Side-chain swaps in a minibinder against a MADS-box protein

The target is a MADS-box protein from the Ranunculaceae, and the sequence used may be only one domain of it. Its site is an exposed β-strand edge flanked by two helices. The binder, a 63-residue miniprotein, pairs its first strand with that edge, lays its helix along one target helix and meets the other with its sheet. None of these binders has been made or assayed, and all structures and outcomes are computed.

Target sequence: MGRGKIEIKRIENPTNRQVTYSKRRAGILKKAKELNVLCDAQVALIMFSTTDKLTDFVSPNTTMKKTFDMYQQASGTNLWNSHYEKMQEALKKQKETNRKLRKEIGQRVGGEDLSDLSFEELCGLEQHLESSVKIVAQRKFTQITTQTETSKKKIKSLEEMHNNLLHEYKDLRKNMH

Starting binder: SLKIAIIIIKESDDPDFEKKVLPILDDVVEILLSDPDVDVDIDIDIDDDDGIQAFKVKILAEN

Modelled complex:
Amino acid sequence: MGRGKIEIKRIENPTNRQVTYSKRRAGILKKAKELNVLCDAQVALIMFSTTDKLTDFVSPNTTMKKTFDMYQQASGTNLWNSHYEKMQEALKKQKETNRKLRKEIGQRVGGEDLSDLSFEELCGLEQHLESSVKIVAQRKFTQITTQTETSKKKIKSLEEMHNNLLHEYKDLRKNMH
Amino acid sequence: SLKIAIIIIKESDDPDFEKKVLPILDDVVEILLSDPDVDVDIDIDIDDDDGIQAFKVKILAEN
């Protein structure tokens, strides 16, 4: 039997106002799509909050860059030194960090790309793997011990039940009146 | 705070383009104003060069 306490509880708190931000974002994105479809317009939208959550939208058959380039053509202004350029560089950095983390995970879990590591890095990786194995082994041992104790208790309970029934049978035979 | 930048570029010869765009931008502001503690600042630049009409909209919503 798995552990029932590990169930992830969904937080359905009516006083939790996270829903308001999500509804606002969805509504604004719907309006961007309306601008695209109802006004027959090419639309690019960038939205971010103080928590650095970024949402963007661009109409189909174009890209954010193409849309900004067309605006520069129409307005005569250079947009590439703006906040948009800074956000694009931040996105590029985040993607590279993600790629590096995925590579490190693959080395630790699947043995991939080990040829890129120095001897010292290989030693460090070995130590981390040994530590992880110890943690997993300890968890396995605990689970086996718990299962064994549960089985022992069940066997003892069945033995007690058997003995009780046996004594009841013997008592009945003695008291045949 | 929430910062929004929108670039809207006309793709048709619709003479009512501006009349169609502005109400939708008003709807965006109303969505932001649904929070009574929020002040909204909107800046709309309209450029019309060589038959290409474009809107640059910047919206700042702050407590």
């Amino acid at each position: 039997m798995g552990r029932g306490k590990i169930e992830i509880k969904r937080i359905e708190n009516p006083t939790n106002r996270q829903v308001t931000y999500s509804k606002r974002r969805a509504g604004i994105l719907k309006k961007a799509k309306e601008l695209n479809v109802l006004c027959d317009a090419q639309v690019a939208l960038i939205m971010f909050s103080t928590t650095d959550k970024l949402t963007d939208f661009v109409s189909p058959n174009t890209t954010m860059k193409k849309t900004f380039d067309m605006y520069q053509q129409a307005s005569g202004t250079n947009l590439w030194n703006s906040h948009y350029e800074k956000m694009q560089e931040a996105l590029k950095k985040q993607k590279e960090t993600n790629r590096k983390l995925r590579k490190e995970i693959g080395q630790r879990v699947g043995g991939e790309d080990l040829s890129d590591l120095s001897f010292e890095e290989l030693c460090g990786l070995e130590q981390h793997l040994e530590s992880s194995v110890k943690i997993v082994a300890q968890r396995k041992f605990t689970q086996i011990t718990t299962q064994t104790e549960t089985s022992k208790k069940k066997i003892k309970s069945l033995e007690e039940m058997h003995n009780n029934l046996l004594h009841e049978y013997k008592d009945l035979r003695k008291n045949m009146h | 705070s929430l910062k929004i930048a929108i670039i809207i570029i006309k793709e048709s010869d619709d003479p009512d383009f501006e009349k169609k765009v502005l109400p939708i931008l008003d709807d965006v502001v109303e969505i932001l104003l649904s929070d009574p503690d929020v002040d909204v600042d909107i800046d709309i630049d309209i450029d019309d060069d060589d038959g290409i009409q474009a809107f640059k909209v910047k919206i700042l919503a702050e407590n």

Due to E11S, the predicted interaction is reinforced. The binder's loop residue Glu11 lies against target Ala41 and Gln42, with its charge close to that of Asp40. Serine keeps the backbone hydrogen bond to Asp40 and rests against that residue without repelling it. This relief may contribute, though its worth could depend on the rest of the binder. The swap is kept.

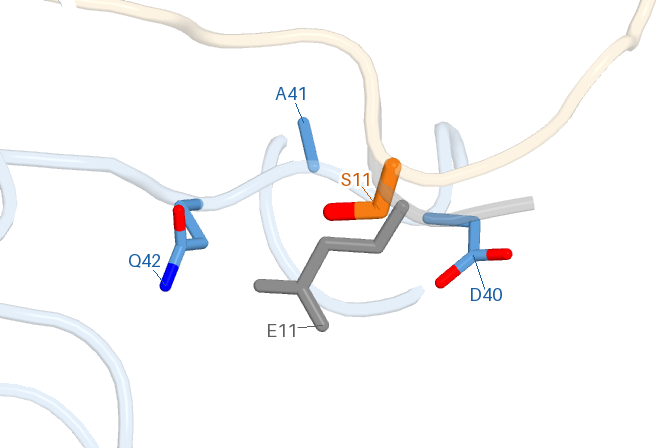
E11S beside target Asp40, Ala41 and Gln42, with the old side chain gray, the new one orange and target residues blue. Each close-up shows one of several predicted models, with close polar atoms joined by dashes; the text follows the consensus of the predictions, so the two can differ.

The A5L mutant should bind the target more avidly than the best design so far. Position 5, in the binder's first strand, keeps its backbone hydrogen bond to target Ile46, and leucine now reaches Phe68 as well. A hydrophobic side chain larger than alanine plausibly fills this space better. A5L is carried forward with E11S.

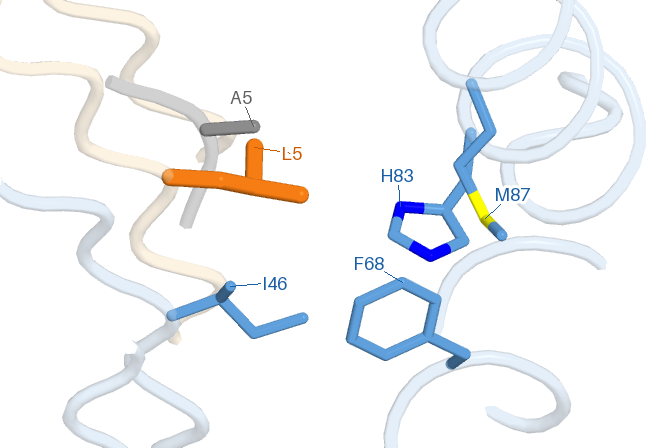
A5L with target Ile46, Phe68, His83 and Met87.

I24K/D39S seems, in the prediction, to hurt binding badly. Ile24, on the binder's helix, lies against target Lys31, Glu34 and Leu35. Lysine forms a salt bridge with Glu34 but brings a positive charge near Lys31, while Ser39 in the second strand only grazes target Arg10. The binder repositions. Charge may suit position 24 poorly, but the swaps cannot be separated, and both are dropped.

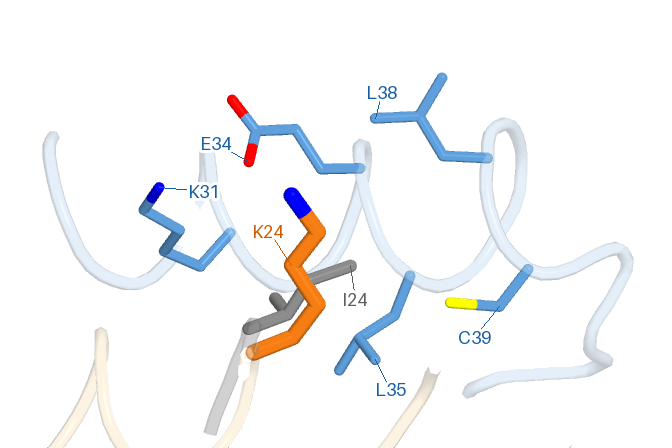
I24K with target Lys31, Glu34, Leu35, Leu38 and Cys39.

After F17I/D45N, the predicted affinity is much lower. The binder's helical Phe17 lightly touches target Cys39 and Ala41, and isoleucine retains only the former. In the second strand, Asn45 loses the aspartate's faint contacts with target Met1 and Tyr71. The binder moves and its Ser11 loses hydrogen bonds to target Asp40 and Gln42, a disturbance that either swap could cause. Neither is kept.

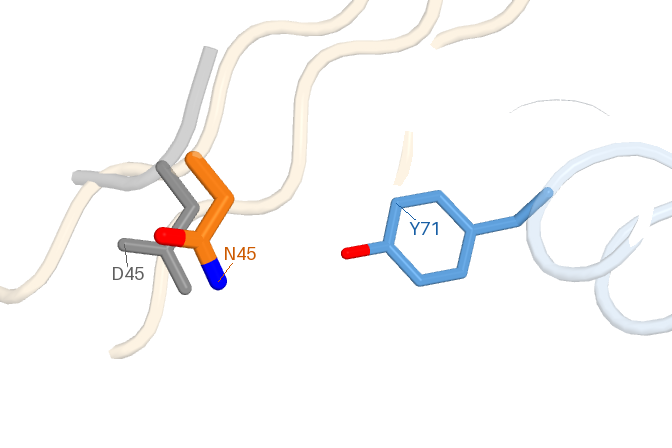
D45N near target Tyr71, with the old binder overlaid on the new pose.

Introducing S11E into the binder leaves its predicted affinity about the same. The restored glutamate again sits near the charge of target Asp40, but regains contact with Ala41 and Gln42 as the binder shifts. With Leu5 present, serine thus has no clear advantage, so the repulsion is probably not decisive. Ser11 stays.

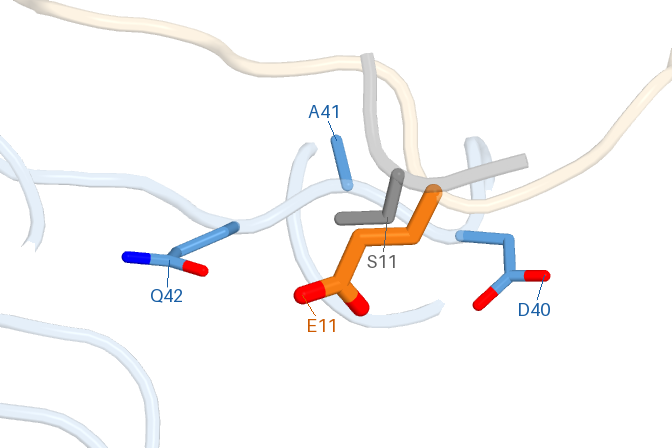
S11E with target Asp40, Ala41 and Gln42.

With I7L, the modelled interaction is essentially undisturbed. The binder's Ile7 hydrogen-bonds through its backbone to target Ala44 and nestles against Phe68, Tyr71 and Leu79. Leucine keeps all but the Leu79 contact, suggesting that a hydrophobic residue of equal size serves as well. Ile7 stays.

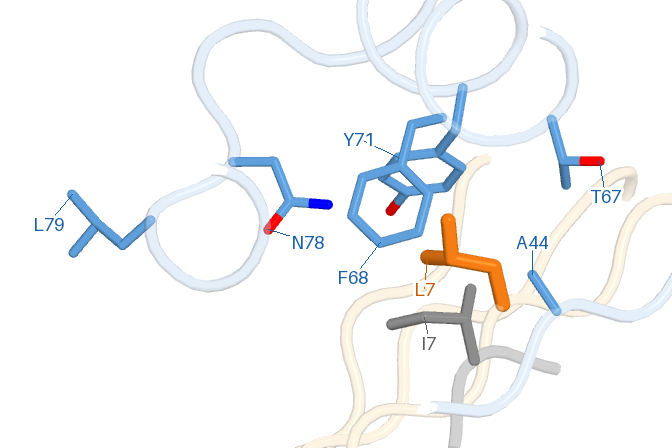
I7L with target Ala44, Phe68, Tyr71 and Leu79.

The V21L/I24R/D37E mutant should bind far less avidly than the best design so far. Binder Val21 and Ile24 normally cover target Leu35 and its neighbours, while the loop residue Asp37 has no lasting contact. The variant cannot be placed reliably on the target. Bulk and charge on the helix face are plausible causes, but no swap is isolated, and all are discarded.

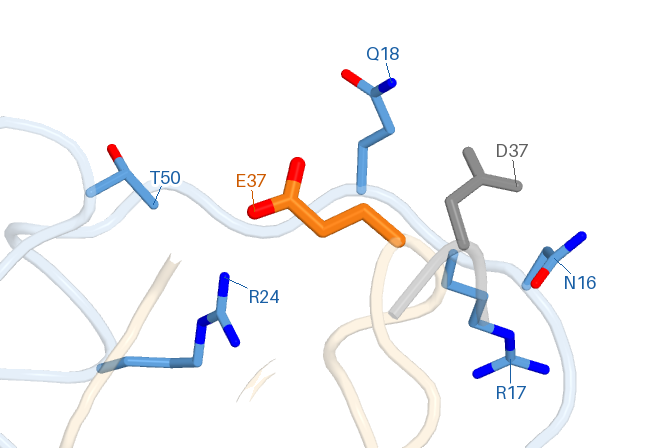
D37E near target Asn16, Arg17, Gln18 and Arg24, with the variant overlaid on the earlier design's pose.

D39P appears to hurt predicted binding. Neither aspartate nor proline at this position in the binder's second strand holds a contact with the target, so direct contacts do not explain the result. Proline lacks an amide hydrogen and may distort the strand, which would fit the binder's altered placement. Asp39 stays.

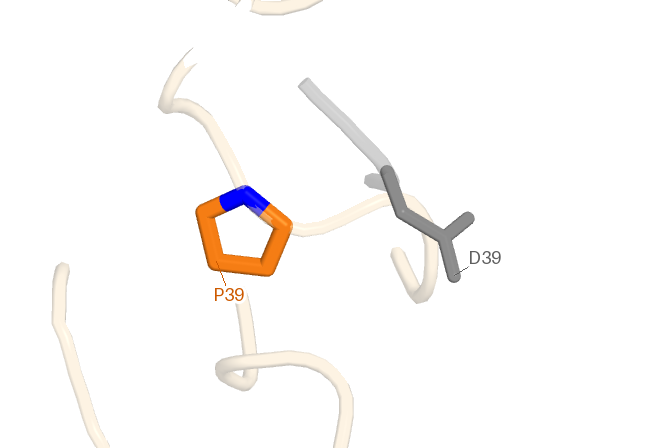
D39P, with the old binder overlaid on the new pose and no target residue close enough to draw.

After L5V, the computed affinity is about the same. Valine keeps the backbone bond to target Ile46 and loses Phe68, while binder Ile4 gains contact with target Leu45. Touching Phe68 from position 5 is therefore apparently dispensable, and valine's preference for strands may compensate. Leu5 is retained.

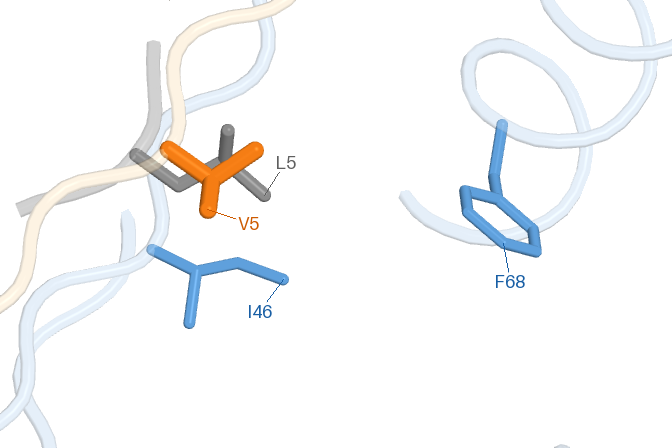
L5V with target Ile46 and Phe68.

Introducing I7F roughly preserves the predicted affinity. Phenylalanine meets the same target residues as isoleucine, Phe68, Tyr71 and Leu79, and keeps the backbone bond to Ala44. The binder shifts, and its Leu5 loses Phe68. There seems to be room for a ring but no net reward, so Ile7 stays.

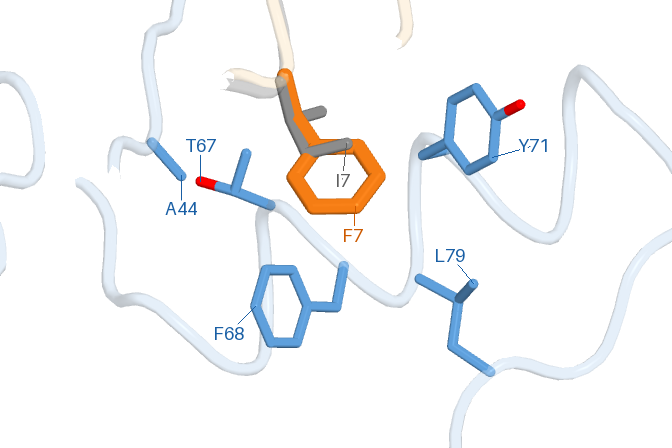
I7F with target Ala44, Thr67, Phe68, Tyr71 and Leu79.

Due to D43I, the predicted interaction is severely undermined. Asp43, in the binder's second strand, only brushes target Gly2, and with isoleucine no reliable complex emerges. So faint a contact does not account for the loss; a polar residue may matter to this face of the sheet. The swap is rejected.

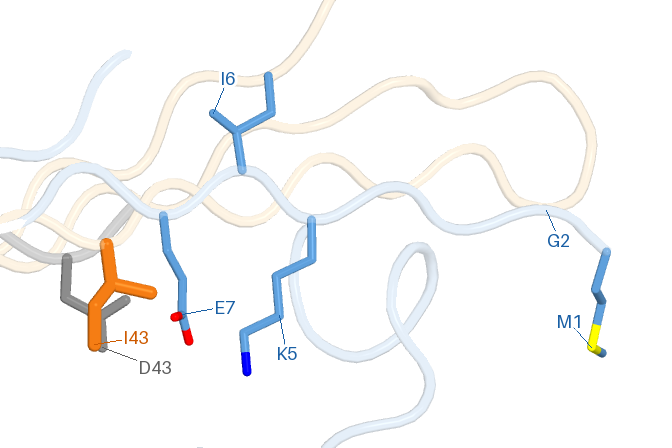
D43I with target Met1, Gly2, Lys5, Ile6 and Glu7.

The I24E/F55L mutant should bind much more weakly than the best design so far. The binder's Glu24 still touches target Leu35 and forms a salt bridge with Lys31, but sits near the like charge of Glu34. Position 55, in the third strand, skims target Tyr71 before and after. Between a lysine and a glutamate, either charge at position 24 meets a repelling neighbour, a likely but unisolated cause. The pair is dropped.

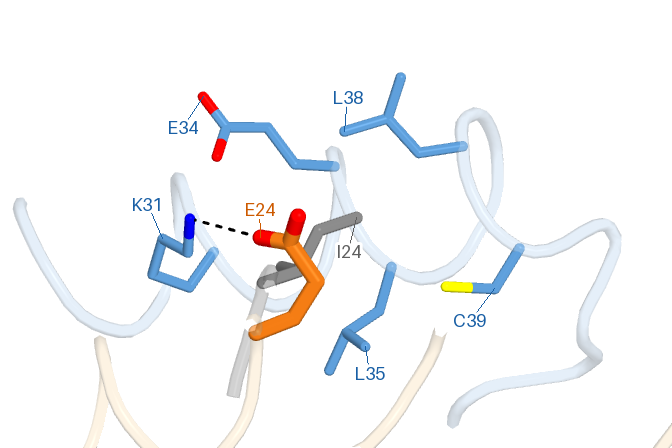
I24E with target Lys31, Glu34, Leu35, Leu38 and Cys39.

D37N/D49A seems to help binding in the prediction. Binder Asn37 now grazes target Asn13, and Ala49, in the second strand, rests on target Met1, whereas the aspartate brushed Ala74. As the binder resettles, its Ile4 gains target Ile28 and Leu45, and its Ile7 gains Thr67. Closer seating of the first strand may explain the gain, though neither swap can claim it alone. Both are carried forward.

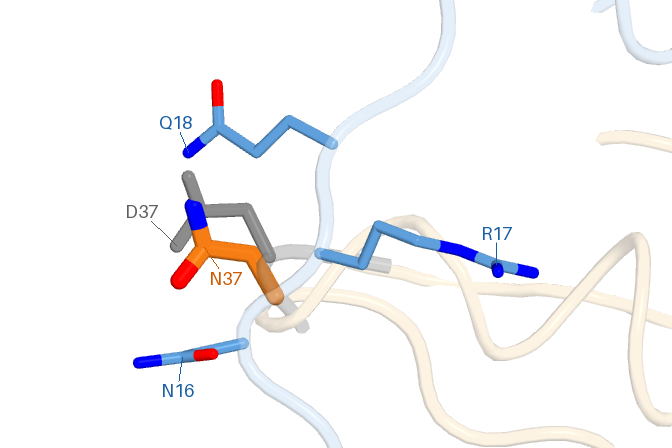
D37N with target Asn16, Arg17 and Gln18.

After F17L/D43N/A54K, the expected affinity is far lower. The binder's Leu17 loses phenylalanine's hold on target Cys39 and Ala41, Lys54 in the third strand loses alanine's contact with Tyr71, and Asn43 remains peripheral. The binder is displaced, and its Ile4 leaves target Ile28 and Leu45. Packing suffers on both flanks, but the blame cannot be divided. None is kept.

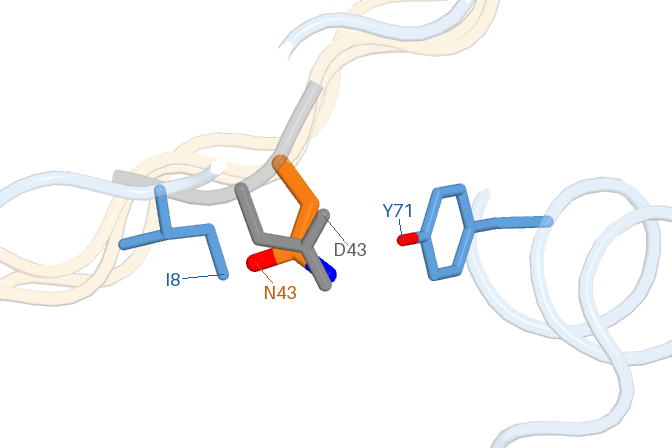
D43N near target Ile8 and Tyr71, with the old binder overlaid on the new pose.

Introducing K56W sharply lowers the predicted affinity. Lys56, in the binder's third strand, lies against target Tyr71, and the tryptophan variant yields no trustworthy placement. A rigid indole may not fit where a slender, flexible chain does. Lys56 stays.

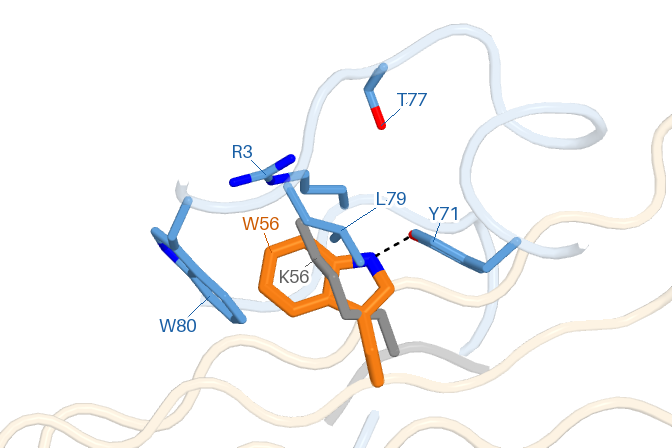
K56W with target Arg3, Tyr71, Thr77, Leu79 and Trp80.

Due to I7V, the modelled interaction is undermined. Valine keeps the backbone bond to target Ala44 and touches Thr67, Phe68 and Tyr71, but not Leu79, and binder Ile4 loses target Ile28. Since leucine also misses Leu79 without penalty, the likelier cause is too little hydrophobic volume. Ile7 is retained.

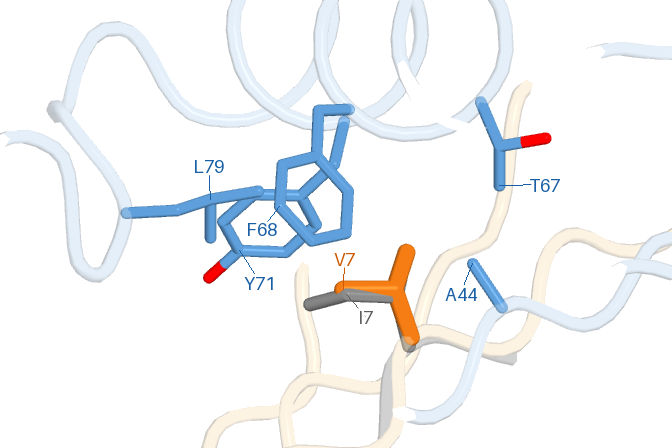
I7V with target Ala44, Thr67, Phe68, Tyr71 and Leu79.

The N37D/D47V/F55L mutant should bind more avidly than the best design so far. Asp47, in the binder's second strand, touches target Ser75, forms a salt bridge with Arg3 and hydrogen-bonds to Tyr71. Valine trades the polar bonds for packing against Tyr71, Ala74 and Ser75. Binder position 37 reverts and loses its faint contact, while Leu55 still skims target Tyr71. The new packing is a plausible source of the gain, but is not tested alone. All three swaps are kept.

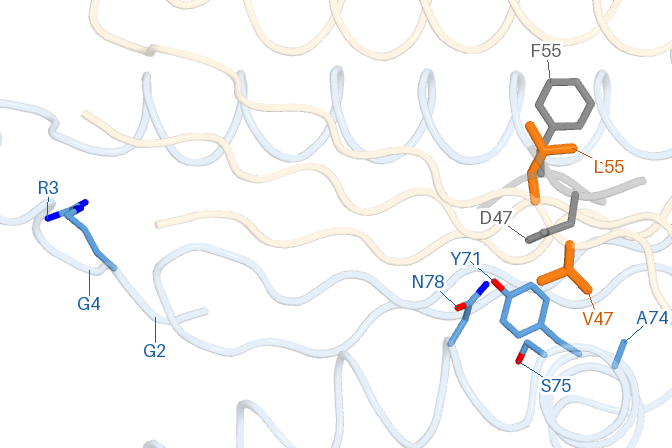
D47V/F55L with target Arg3, Tyr71, Ala74 and Ser75.

K20E/L32K/I46M appears to hurt predicted binding severely. On the binder's helix, Glu20 settles against target Cys39, which lysine only brushed, but Lys32 gives up leucine's contact with Ile28. Met46, in the second strand, grazes target Gly2. The binder moves, its Leu2 losing target Tyr21 and Met47 and its Ile4 losing Ile28. Uncovering this hydrophobic patch may be the cost, although the swaps are confounded. All are dropped.

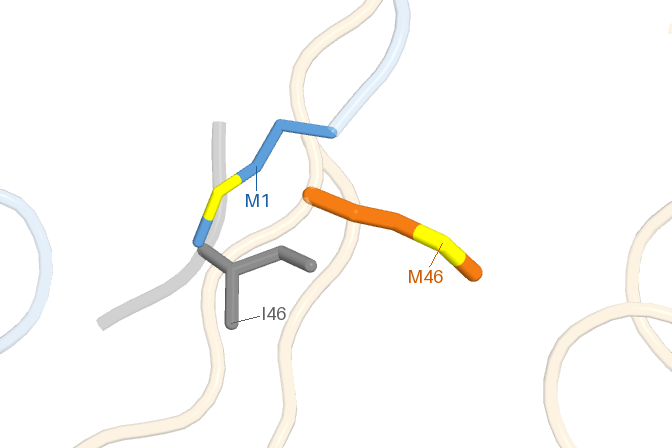
I46M with target Met1.

After I4V/K20Y, the predicted affinity is much lower. The binder's Ile4 spans target Ile28, Leu45 and Met47, whereas valine reaches only Met47. Tyr20 gains packing on target Leu35 and Cys39, but the binder shifts and its Phe17 loses target Ala41. Either underfilling at position 4 or crowding at position 20 could be responsible, and neither swap is kept.

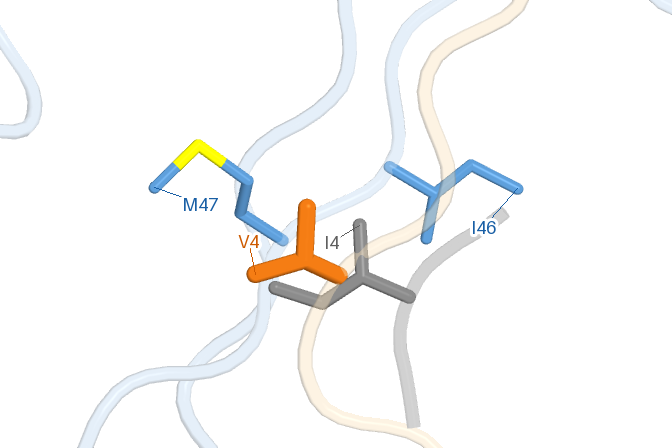
I4V near target Ile46 and Met47, with the old binder overlaid on the new pose.

The best design overall carries A5L/E11S/D47V/D49A/F55L. It is predicted to bind far better than the start, with a confidently modelled interface.

Final binder: SLKILIIIIKSSDDPDFEKKVLPILDDVVEILLSDPDVDVDIDIDIVDADGIQALKVKILAEN

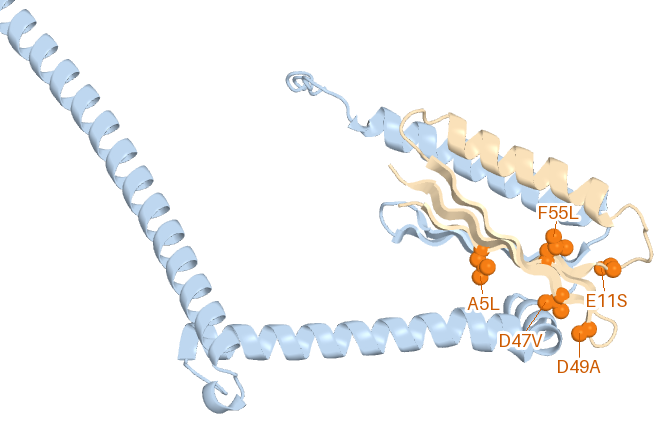
The whole final complex, with the target pale blue, the binder pale orange and side chains that differ from the start as orange spheres.

The predictions favor a binder whose first strand pairs, through positions 3, 5, 7 and 9, with the backbone of target Phe48, Ile46, Ala44 and Gln42, and carries hydrophobic side chains on both faces. Binder position 5 does well with leucine or valine. Position 7, facing target Phe68 and Tyr71, takes isoleucine, leucine or phenylalanine, but valine appears too small. On the other face, binder Leu2, Ile4, Ile6 and Ile8 cover target Tyr21, Ile28, Leu35, Leu45 and Met47. Serine suits the loop at position 11, though not decisively.

On the binder's helix, the favored designs keep Phe17, Val21, Ile24 and Leu32 hydrophobic, with salt bridges from binder Asp27 and the nearby Asp35 to target Lys31 and Arg24. Around target Tyr71 they present Val47, Ala54 and Lys56. The predictions argue against proline at binder position 39, isoleucine at 43 and tryptophan at 56. With less certainty, because those swaps come in combination, they also discourage charge at 24 or 32, lysine at 54 and smaller residues at 4 or 17.